Mutations in a nanobody against a Brassicaceae C1A peptidase

The target is a peptidase C1A papain C-terminal domain-containing protein from Brassicaceae.

Target sequence: MYIWTGGCWAFSAVAAVEGVTKIARGNLVSLSEQQLLDCDREHNNGCSGGIMSDAFSYIIKNRGIASEQAYPFQMKEGICRYNGRPTASIRGFQTVPSNNERALLEAVSRQPVSVSIDADGPGFMHYSGGVYDEPYCGTSVNHAVTFVGYGTSPEGIKYWLAKNSWGETWGENGYIRIRRDVEWPQGMCGVAQYAFYPVA

Starting nanobody, numbered sequentially along the chain: QVQLQESGGGSVQAGGSLRLSCVASGSTFSIRVMDWYRQAPGKQRELVAGISRSGRTLYGDFVKGRFTISRDNAKNTVYLQMDSLKPEDTAVYYCAALTIRFGRPIITYWGHGTQVTVSS

Folding the sequences together gives this model.
Amino acid sequence: MYIWTGGCWAFSAVAAVEGVTKIARGNLVSLSEQQLLDCDREHNNGCSGGIMSDAFSYIIKNRGIASEQAYPFQMKEGICRYNGRPTASIRGFQTVPSNNERALLEAVSRQPVSVSIDADGPGFMHYSGGVYDEPYCGTSVNHAVTFVGYGTSPEGIKYWLAKNSWGETWGENGYIRIRRDVEWPQGMCGVAQYAFYPVA
Amino acid sequence: QVQLQESGGGSVQAGGSLRLSCVASGSTFSIRVMDWYRQAPGKQRELVAGISRSGRTLYGDFVKGRFTISRDNAKNTVYLQMDSLKPEDTAVYYCAALTIRFGRPIITYWGHGTQVTVSS
Repeated sequence: MYIWTGGCWAFSAVAAVEGVTKIARGNLVSLSEQQLLDCDREHNNGCSGGIMSDAFSYIIKNRGIASEQAYPFQMKEGICRYNGRPTASIRGFQTVPSNNERALLEAVSRQPVSVSIDADGPGFMHYSGGVYDEPYCGTSVNHAVTFVGYGTSPEGIKYWLAKNSWGETWGENGYIRIRRDVEWPQGMCGVAQYAFYPVA
Repeated sequence: QVQLQESGGGSVQAGGSLRLSCVASGSTFSIRVMDWYRQAPGKQRELVAGISRSGRTLYGDFVKGRFTISRDNAKNTVYLQMDSLKPEDTAVYYCAALTIRFGRPIITYWGHGTQVTVSS
């Protein structure tokens, strides 16, 4: 599986670790995507691509990840500058059973989940609100988001609530609602294919 | 830094055809979607069509199969084939490039526009 939309894999992995850390410790901390971009190089390739499960493996092996304040985002990949002082750590990670939106729902009901998605389409780029139900949304994943919830719209449409990494002016304040419980096992935009969550 | 140059506009009789081209230059690696927009005098700019790098498309409702967007990634060029033109298609047509780098907000670059005039 190859995620090639710049550093989205790092943003997705960090958002999931931030989420589980808040659940486990009671306070929200901001963690460093830049550390992943610069230092997680064994199997990930910075802004050229990566996968969230390899990011979690890096954090486990490294015995943690620094705060955003200690290792700020630089809008480019650079040389690893990690100084050995972590703010958070994880014990492991789990893979959500593929092609199973019910298993994905169970995971998301407990914590944020890193999710791979097919965002290759003008509909995704132009998304500004509502439940995303794009007929051209494929299942060849190429982007990463973080599922932080789910629900049902007033019109009765089930959805996933996802945090994207394209800033607060995109979508619904940086979030997207994606149709849930579709007729194919891969899920809308392939969201049920490659999902992972960290274990605190 | 992306620069866009449109061409192919002009005047045509109703029922006729035109083909617009837009060439992108500069930091084209960051472009995810190329769009055509149009703006008639006194109206808001509206999306005509968009195309992703892999060729997936989106069309405005008013197009109704009359226009076709396509792209040549090797030439960094997007095309709009406009058939069965109507006087209400008269507008300035703009090329746009939607870009993303390093998880930044989407940045849209605009061309200067090309006039399309359709007479009865």

All structures and effects on binding reported here are computed rather than measured.

(1) R104T pushes predicted binding upward from the starting design. In the binder's CDR3, Arg104 rests against target Met75, whereas Thr104 meets target Phe11 and Phe73 and hydrogen-bonds to the Ser165 backbone. A short side chain offering both a methyl and a hydroxyl appears to suit this partly aromatic, partly polar site. The candidate becomes the current lead.

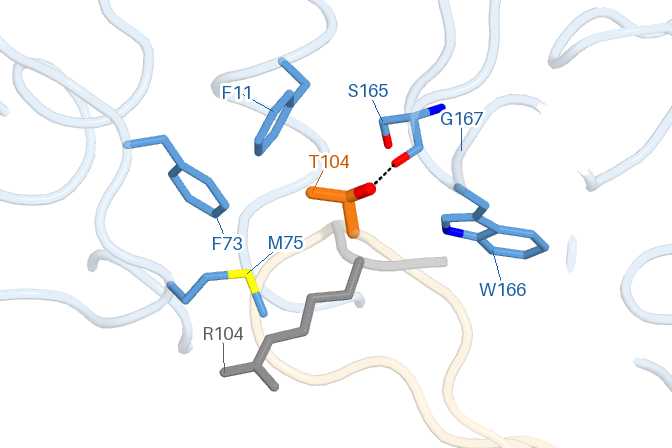
R104T near target Phe11, Phe73, Met75 and Ser165, with the old side chain gray, the new one orange and target residues blue. Only one of the repeated predictions is pictured each time, with dashes for its possible hydrogen bonds; some don't hold up in repeat predictions, and the text doesn't count them.

(2) Against the current lead, I100V/G103D roughly ties on predicted affinity. In CDR3, Val100 retains contact with target Met125 and Trp166. Gly103 offers a backbone hydrogen bond to target Ser165, while Asp103 bonds to Ser165 and the Cys8 backbone and touches Gly7, Cys8 and Phe11. Binder Thr104 loses its Ser165 bond, possibly offsetting these gains. Neither mutation is kept.

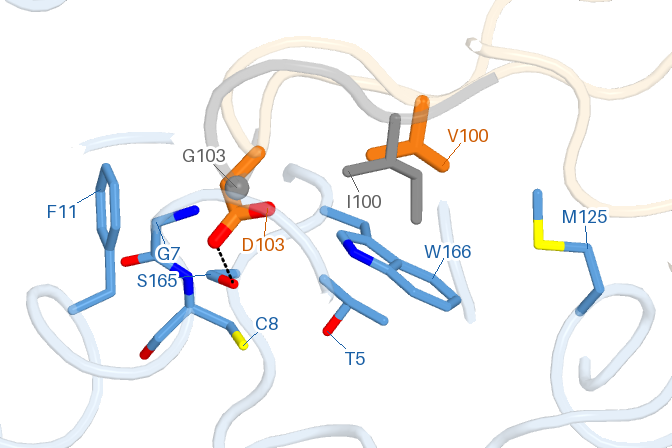
I100V/G103D with target Gly7, Cys8, Phe11, Met125, Ser165 and Trp166.

(3) I100V alone amounts to a neutral mutation for modelled binding. The smaller side chain keeps target Trp166 but loses Met125, suggesting that the latter contact is dispensable from this position. The lead is unchanged.

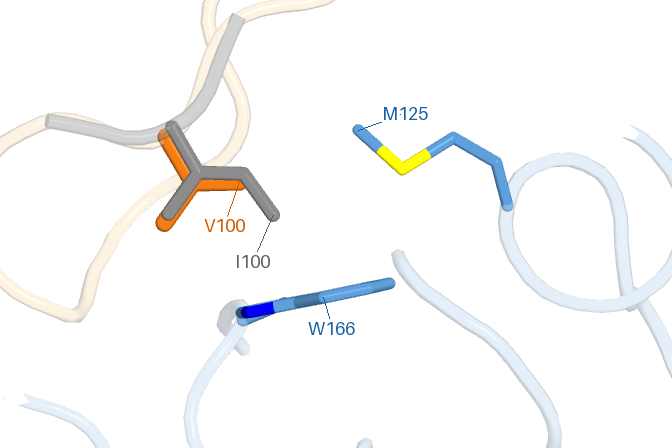
I100V beside target Met125 and Trp166.

(4) D35S/I106W drives predicted binding sharply downward. In the lead, CDR1 Asp35 hydrogen-bonds to target His126, and CDR3 Ile106 lies against target Met125, Trp166 and Trp170. Serine may fall short of the histidine, or tryptophan may crowd its site, but the candidate cannot be placed reliably enough to tell. It is discarded.

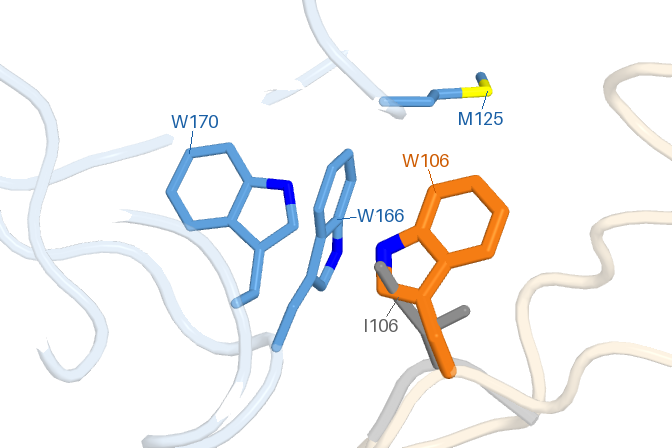
I106W with target Met125, Trp166 and Trp170.

(5) R53K/L98K/T104R loses to the current lead on computed affinity. CDR2 position 53 has no stable target contact with either residue, and CDR3 Lys98 adds target His126 to leucine's Met125 contact. Arg104 returns to target Met75, giving up Phe11, Phe73 and the Ser165 bond. That reversal of the first mutation plausibly explains the decline, and the lead stands.

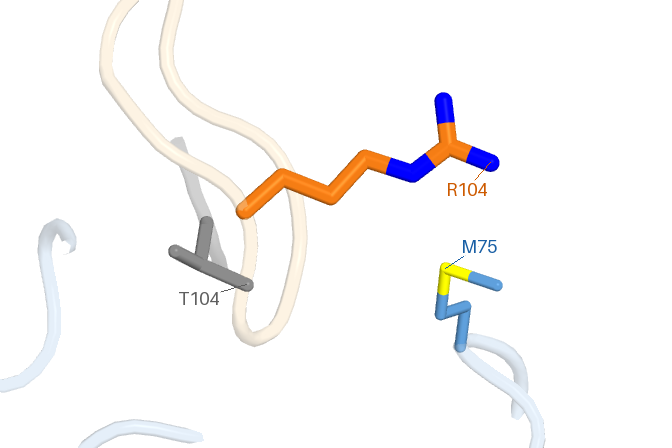
T104R near target Met75, with the old binder laid onto the new pose.

(6) S52P is a predicted downgrade to binding. CDR2 Ser52 hydrogen-bonds to target Asp120, which proline can only touch. Binder Ser54 also shifts its bond to the Asp120 backbone, and binder Arg56 loses its salt bridge to that residue. Proline seems to unsettle the polar network around the carboxylate and is not retained.

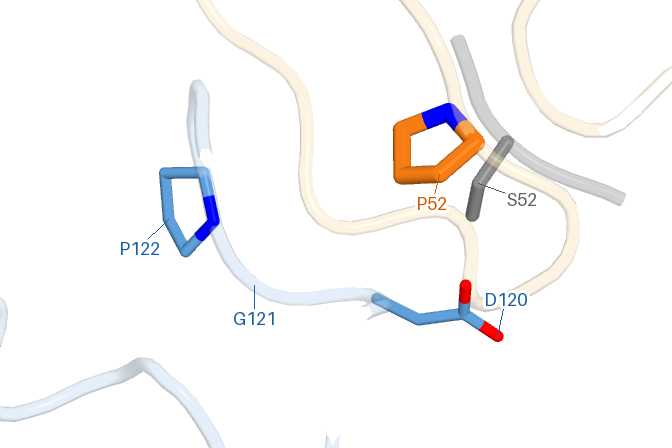
S52P beside target Asp120, Gly121 and Pro122.

(7) I51P/S54R/I100V sends expected binding steeply downward. In the lead's CDR2, Ile51 only grazes target Pro122, while Ser54 hydrogen-bonds to target Asp120. No dependable bound structure emerges for the candidate, which is dropped. Since I100V alone is neutral, suspicion falls on the CDR2 mutations, whose effects cannot be separated.

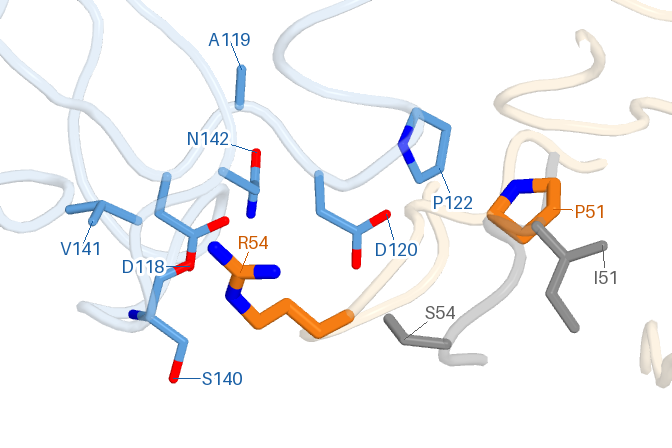
I51P/S54R near target Asp118, Asp120 and Pro122, with the variant laid onto the earlier design's pose.

(8) Against the current lead, D35G/F102I/P105I loses heavily on predicted affinity. It replaces the aspartate bonded to target His126, the CDR3 phenylalanine touching target Cys47, Met75 and Lys76, and the CDR3 proline against Met75. Its binding geometry is too uncertain to assign a cause, and the lead stays.

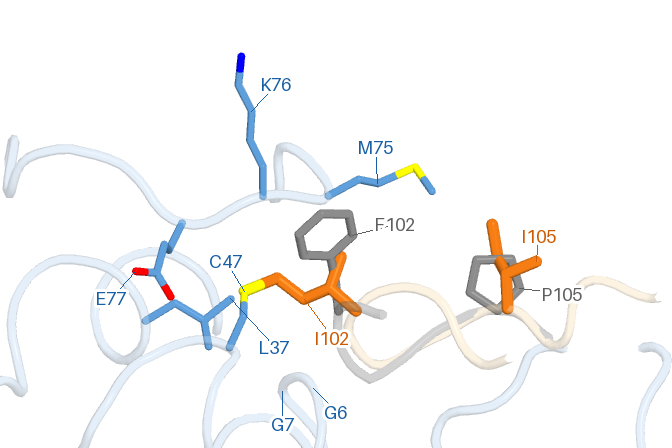
F102I/P105I with target Cys47, Met75 and Lys76.

(9) I106Y represents a downgrade to computed binding. Tyrosine keeps isoleucine's contacts with target Met125, Trp166 and Trp170 and adds a hydrogen bond to the Met125 backbone. The contacts do not explain the loss, although this nonpolar patch may accommodate a large polar ring poorly. The binder keeps Ile106.

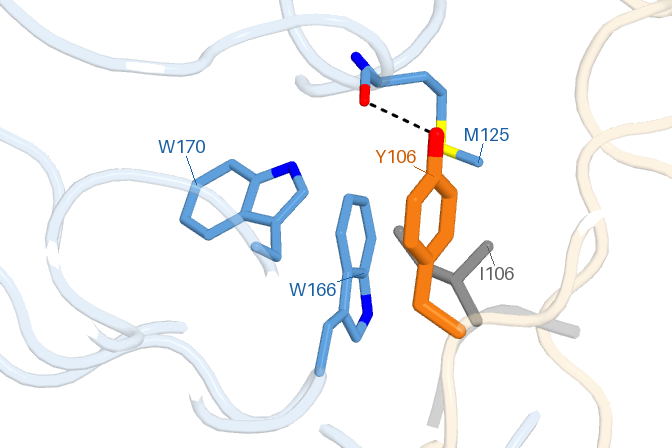
I106Y among target Met125, Trp166 and Trp170.

(10) R53Y/R56K/I106V moves predicted binding downward. Binder position 53 still forms no lasting contact. CDR2 Arg56 forms salt bridges with target Asp118 and Asp120, whereas lysine retains Asp118 and leaves Asp120. Binder Val106 no longer reaches target Trp170. Either loss could contribute, and the candidate is set aside.

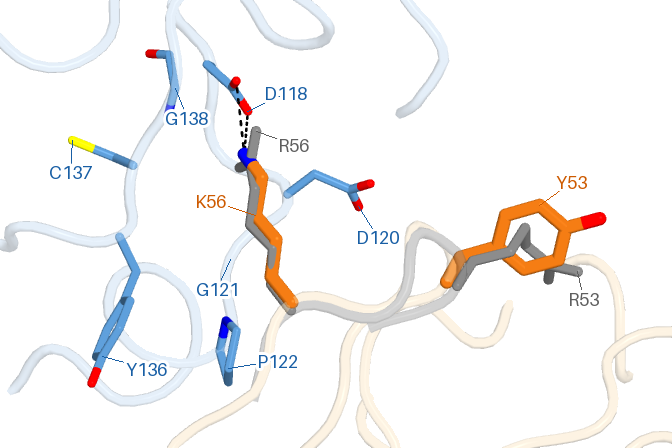
R53Y/R56K with target Asp118, Asp120, Gly121 and Tyr136.

(11) S52R trails the current lead by a wide margin in modelled affinity. It removes the hydroxyl that bonds to target Asp120, and no trustworthy complex results. Together with S52P, this suggests that position 52 favors a small polar residue, even over one whose charge complements the aspartate. Serine stays.

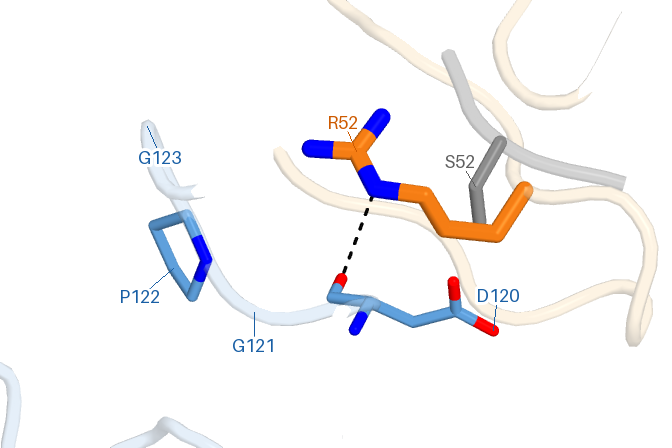
S52R near target Asp120, Gly121, Pro122 and Gly123.

(12) D35T/F102I/I106M is a large downgrade to expected binding. Binder Thr35 still hydrogen-bonds to target His126, and Ile102 trades target Lys76 for Gly7, Leu37 and Phe73. Binder Met106 replaces packing against target Trp166 with a backbone hydrogen bond, while Thr104 loses target Phe73 and its Ser165 bond. These mixed changes do not readily account for so large a drop. None is carried forward.

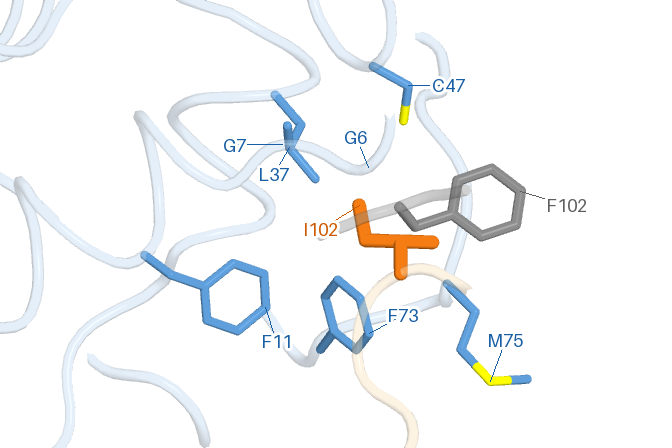
F102I with target Gly7, Leu37, Cys47, Phe73 and Met75.

(13) L98F/F102L leaves predicted binding essentially where it is. Binder Phe98 adds target His126, and Leu102 adds target Gly7, Leu37 and Phe73. Meanwhile, the binder's framework Leu47 loses His126, and its Thr104 loses Phe73 and the Ser165 bond. Gains and losses may cancel, and the lead is retained.

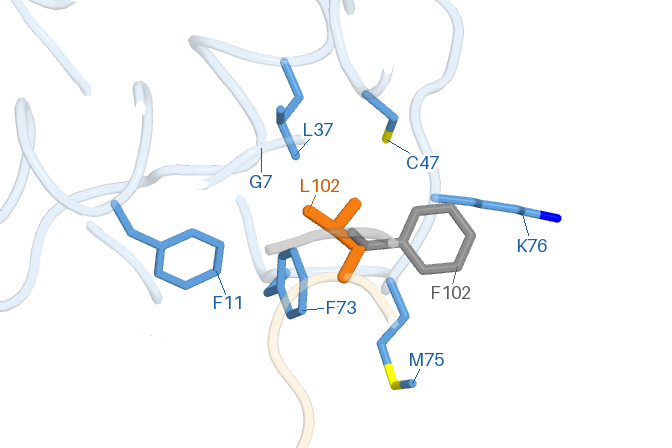
F102L with target Leu37, Cys47, Phe73, Met75 and Lys76.

(14) Against the current lead, I51E/I100L/T104M loses substantially on computed affinity. Binder Glu51, like isoleucine, only brushes target Pro122, and Leu100 keeps target Trp166 but not Met125. Binder Met104 holds target Phe73 while losing Phe11 and the Ser165 bond. Thinner CDR3 contacts or a charge at the usually inward-facing position 51 could be responsible. The candidate is dropped.

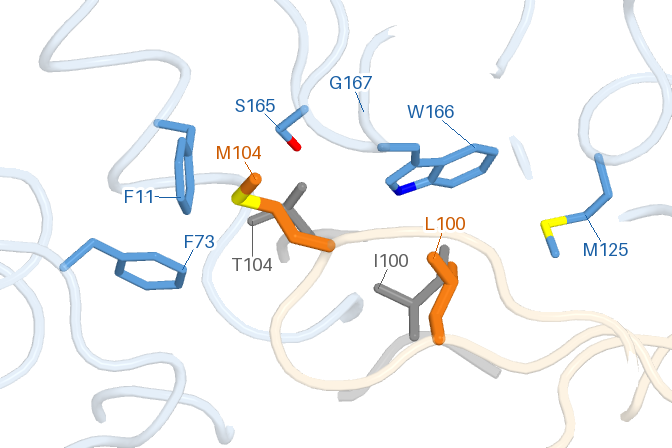
I100L/T104M with target Phe11, Phe73, Met125, Ser165 and Trp166.

(15) R56K alone counts as a downgrade to predicted binding. Lysine preserves the salt bridge to target Asp118 and the bond to the Asp120 backbone, but loses the salt bridge and packing with Asp120. Arginine's broad guanidinium group probably spans the neighboring carboxylates better than a single amine, and it is kept.

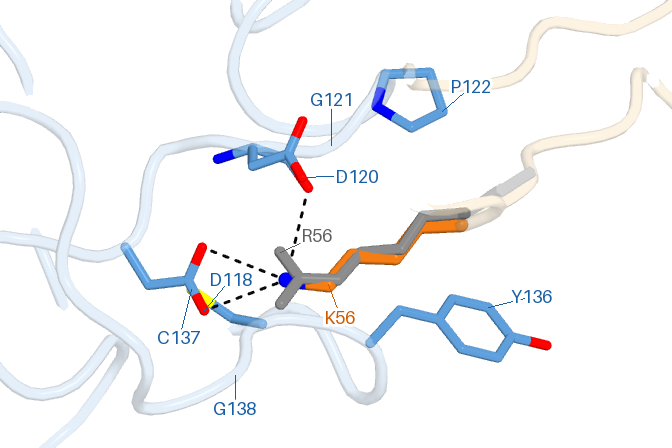
R56K beside target Asp118, Asp120 and Gly121.

(16) R32K/L98K/P105R pushes modelled binding upward. CDR1 Lys32 and CDR3 Arg105 maintain their predecessors' contacts with target Met125 and Met75, respectively. Binder Lys98 reaches target His126 as well as Met125, while Thr104 loses its bond to target Ser165. The added histidine contact may help, but it also appears in candidates 5 and 13 without a net gain, and no mutation is isolated. All three enter the new lead.

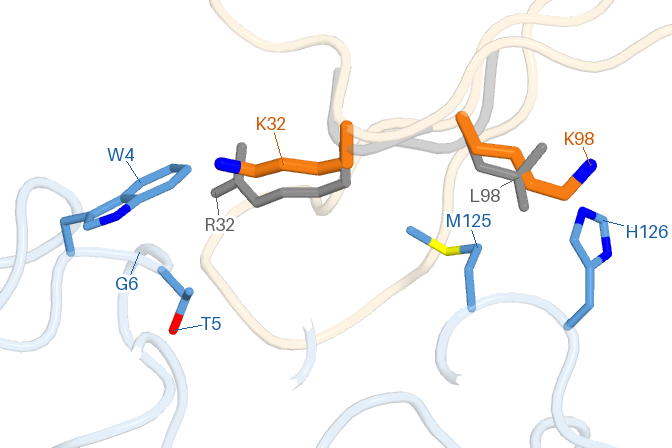
R32K/L98K with target Trp4, Met125 and His126.

(17) Against this updated lead, R101Y/G103D wins on predicted affinity. In CDR3, Tyr101 settles against target Met75, which arginine only skims. Binder Asp103 keeps glycine's backbone bond to target Ser165, gains contact with Gly6, Gly7 and Phe11, and hydrogen-bonds to the Gly7 backbone. G103D brings no net gain in candidate 2, so the benefit may come from tyrosine, the altered surroundings or the combination. Both mutations are carried forward.

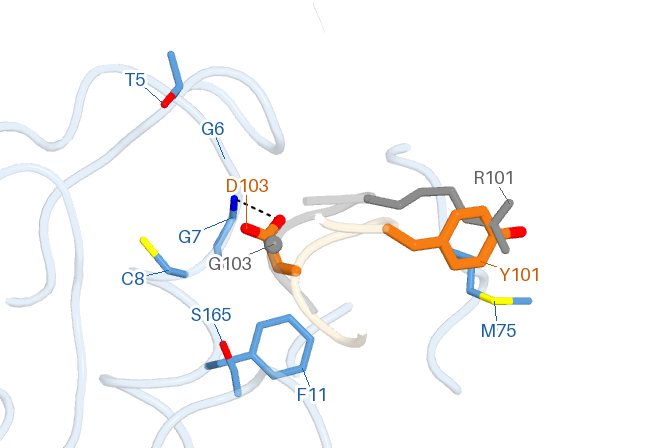
R101Y/G103D with target Gly6, Gly7, Phe11, Met75 and Ser165.

(18) G50D is a severe downgrade to computed binding. CDR2 Gly50 scarcely reaches target Pro122, whereas aspartate contacts and hydrogen-bonds to target His126. Neighboring contacts rearrange: despite some gains, binder Val33, Ser52 and Arg56 lose packing against target Pro122, Gly121 and Asp120, respectively. A charged side chain in this confined space probably disturbs the fit, and glycine is retained.

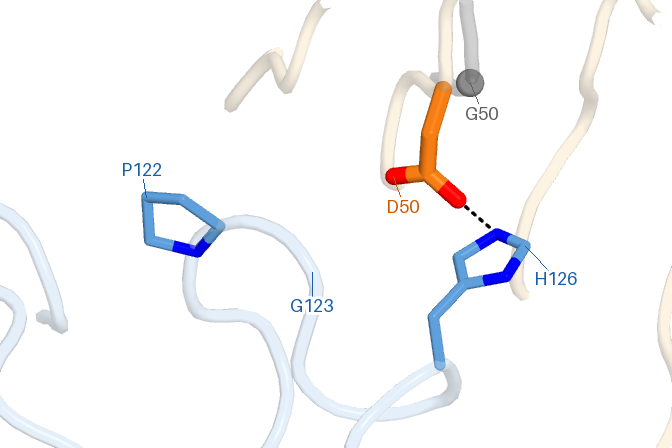
G50D beside target Pro122, Gly123 and His126.

The best design overall is candidate 17, carrying R32K/L98K/R101Y/G103D/R104T/P105R. It is predicted to bind far better than the starting nanobody, and its interface is modelled with confidence.

Final sequence: QVQLQESGGGSVQAGGSLRLSCVASGSTFSIKVMDWYRQAPGKQRELVAGISRSGRTLYGDFVKGRFTISRDNAKNTVYLQMDSLKPEDTAVYYCAAKTIYFDTRIITYWGHGTQVTVSS

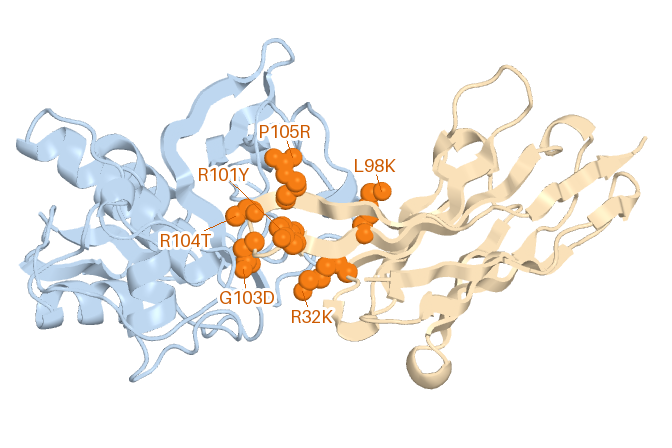
The final complex, with the target pale blue, the binder pale orange and side chains that differ from the start as orange spheres.

Along target Asp118 to His126, the predictions favor a binder with Arg56 bridging Asp118 and Asp120, small serines at 52 and 54, and glycine at 50. Binder Asp35 supplies a hydrogen bond to His126; every candidate replacing it fares far worse, though always with other mutations. On the target's nonpolar Met125, Trp166 and Trp170 patch, isoleucine is preferred at binder position 106, while 100 accepts isoleucine or valine. Binder Lys32 and Lys98 adjoin Met125, but their benefit, like that of Arg105, is seen only as a group.

Near target Phe11, Phe73 and Met75, the predictions favor compact threonine at binder position 104, the Tyr101 and Asp103 pair, and a hydrophobic residue such as phenylalanine at 102. They disfavor aspartate at 50, proline or arginine at 52, lysine at 56, arginine at 104 and tyrosine at 106, even where the substitution adds a hydrogen bond.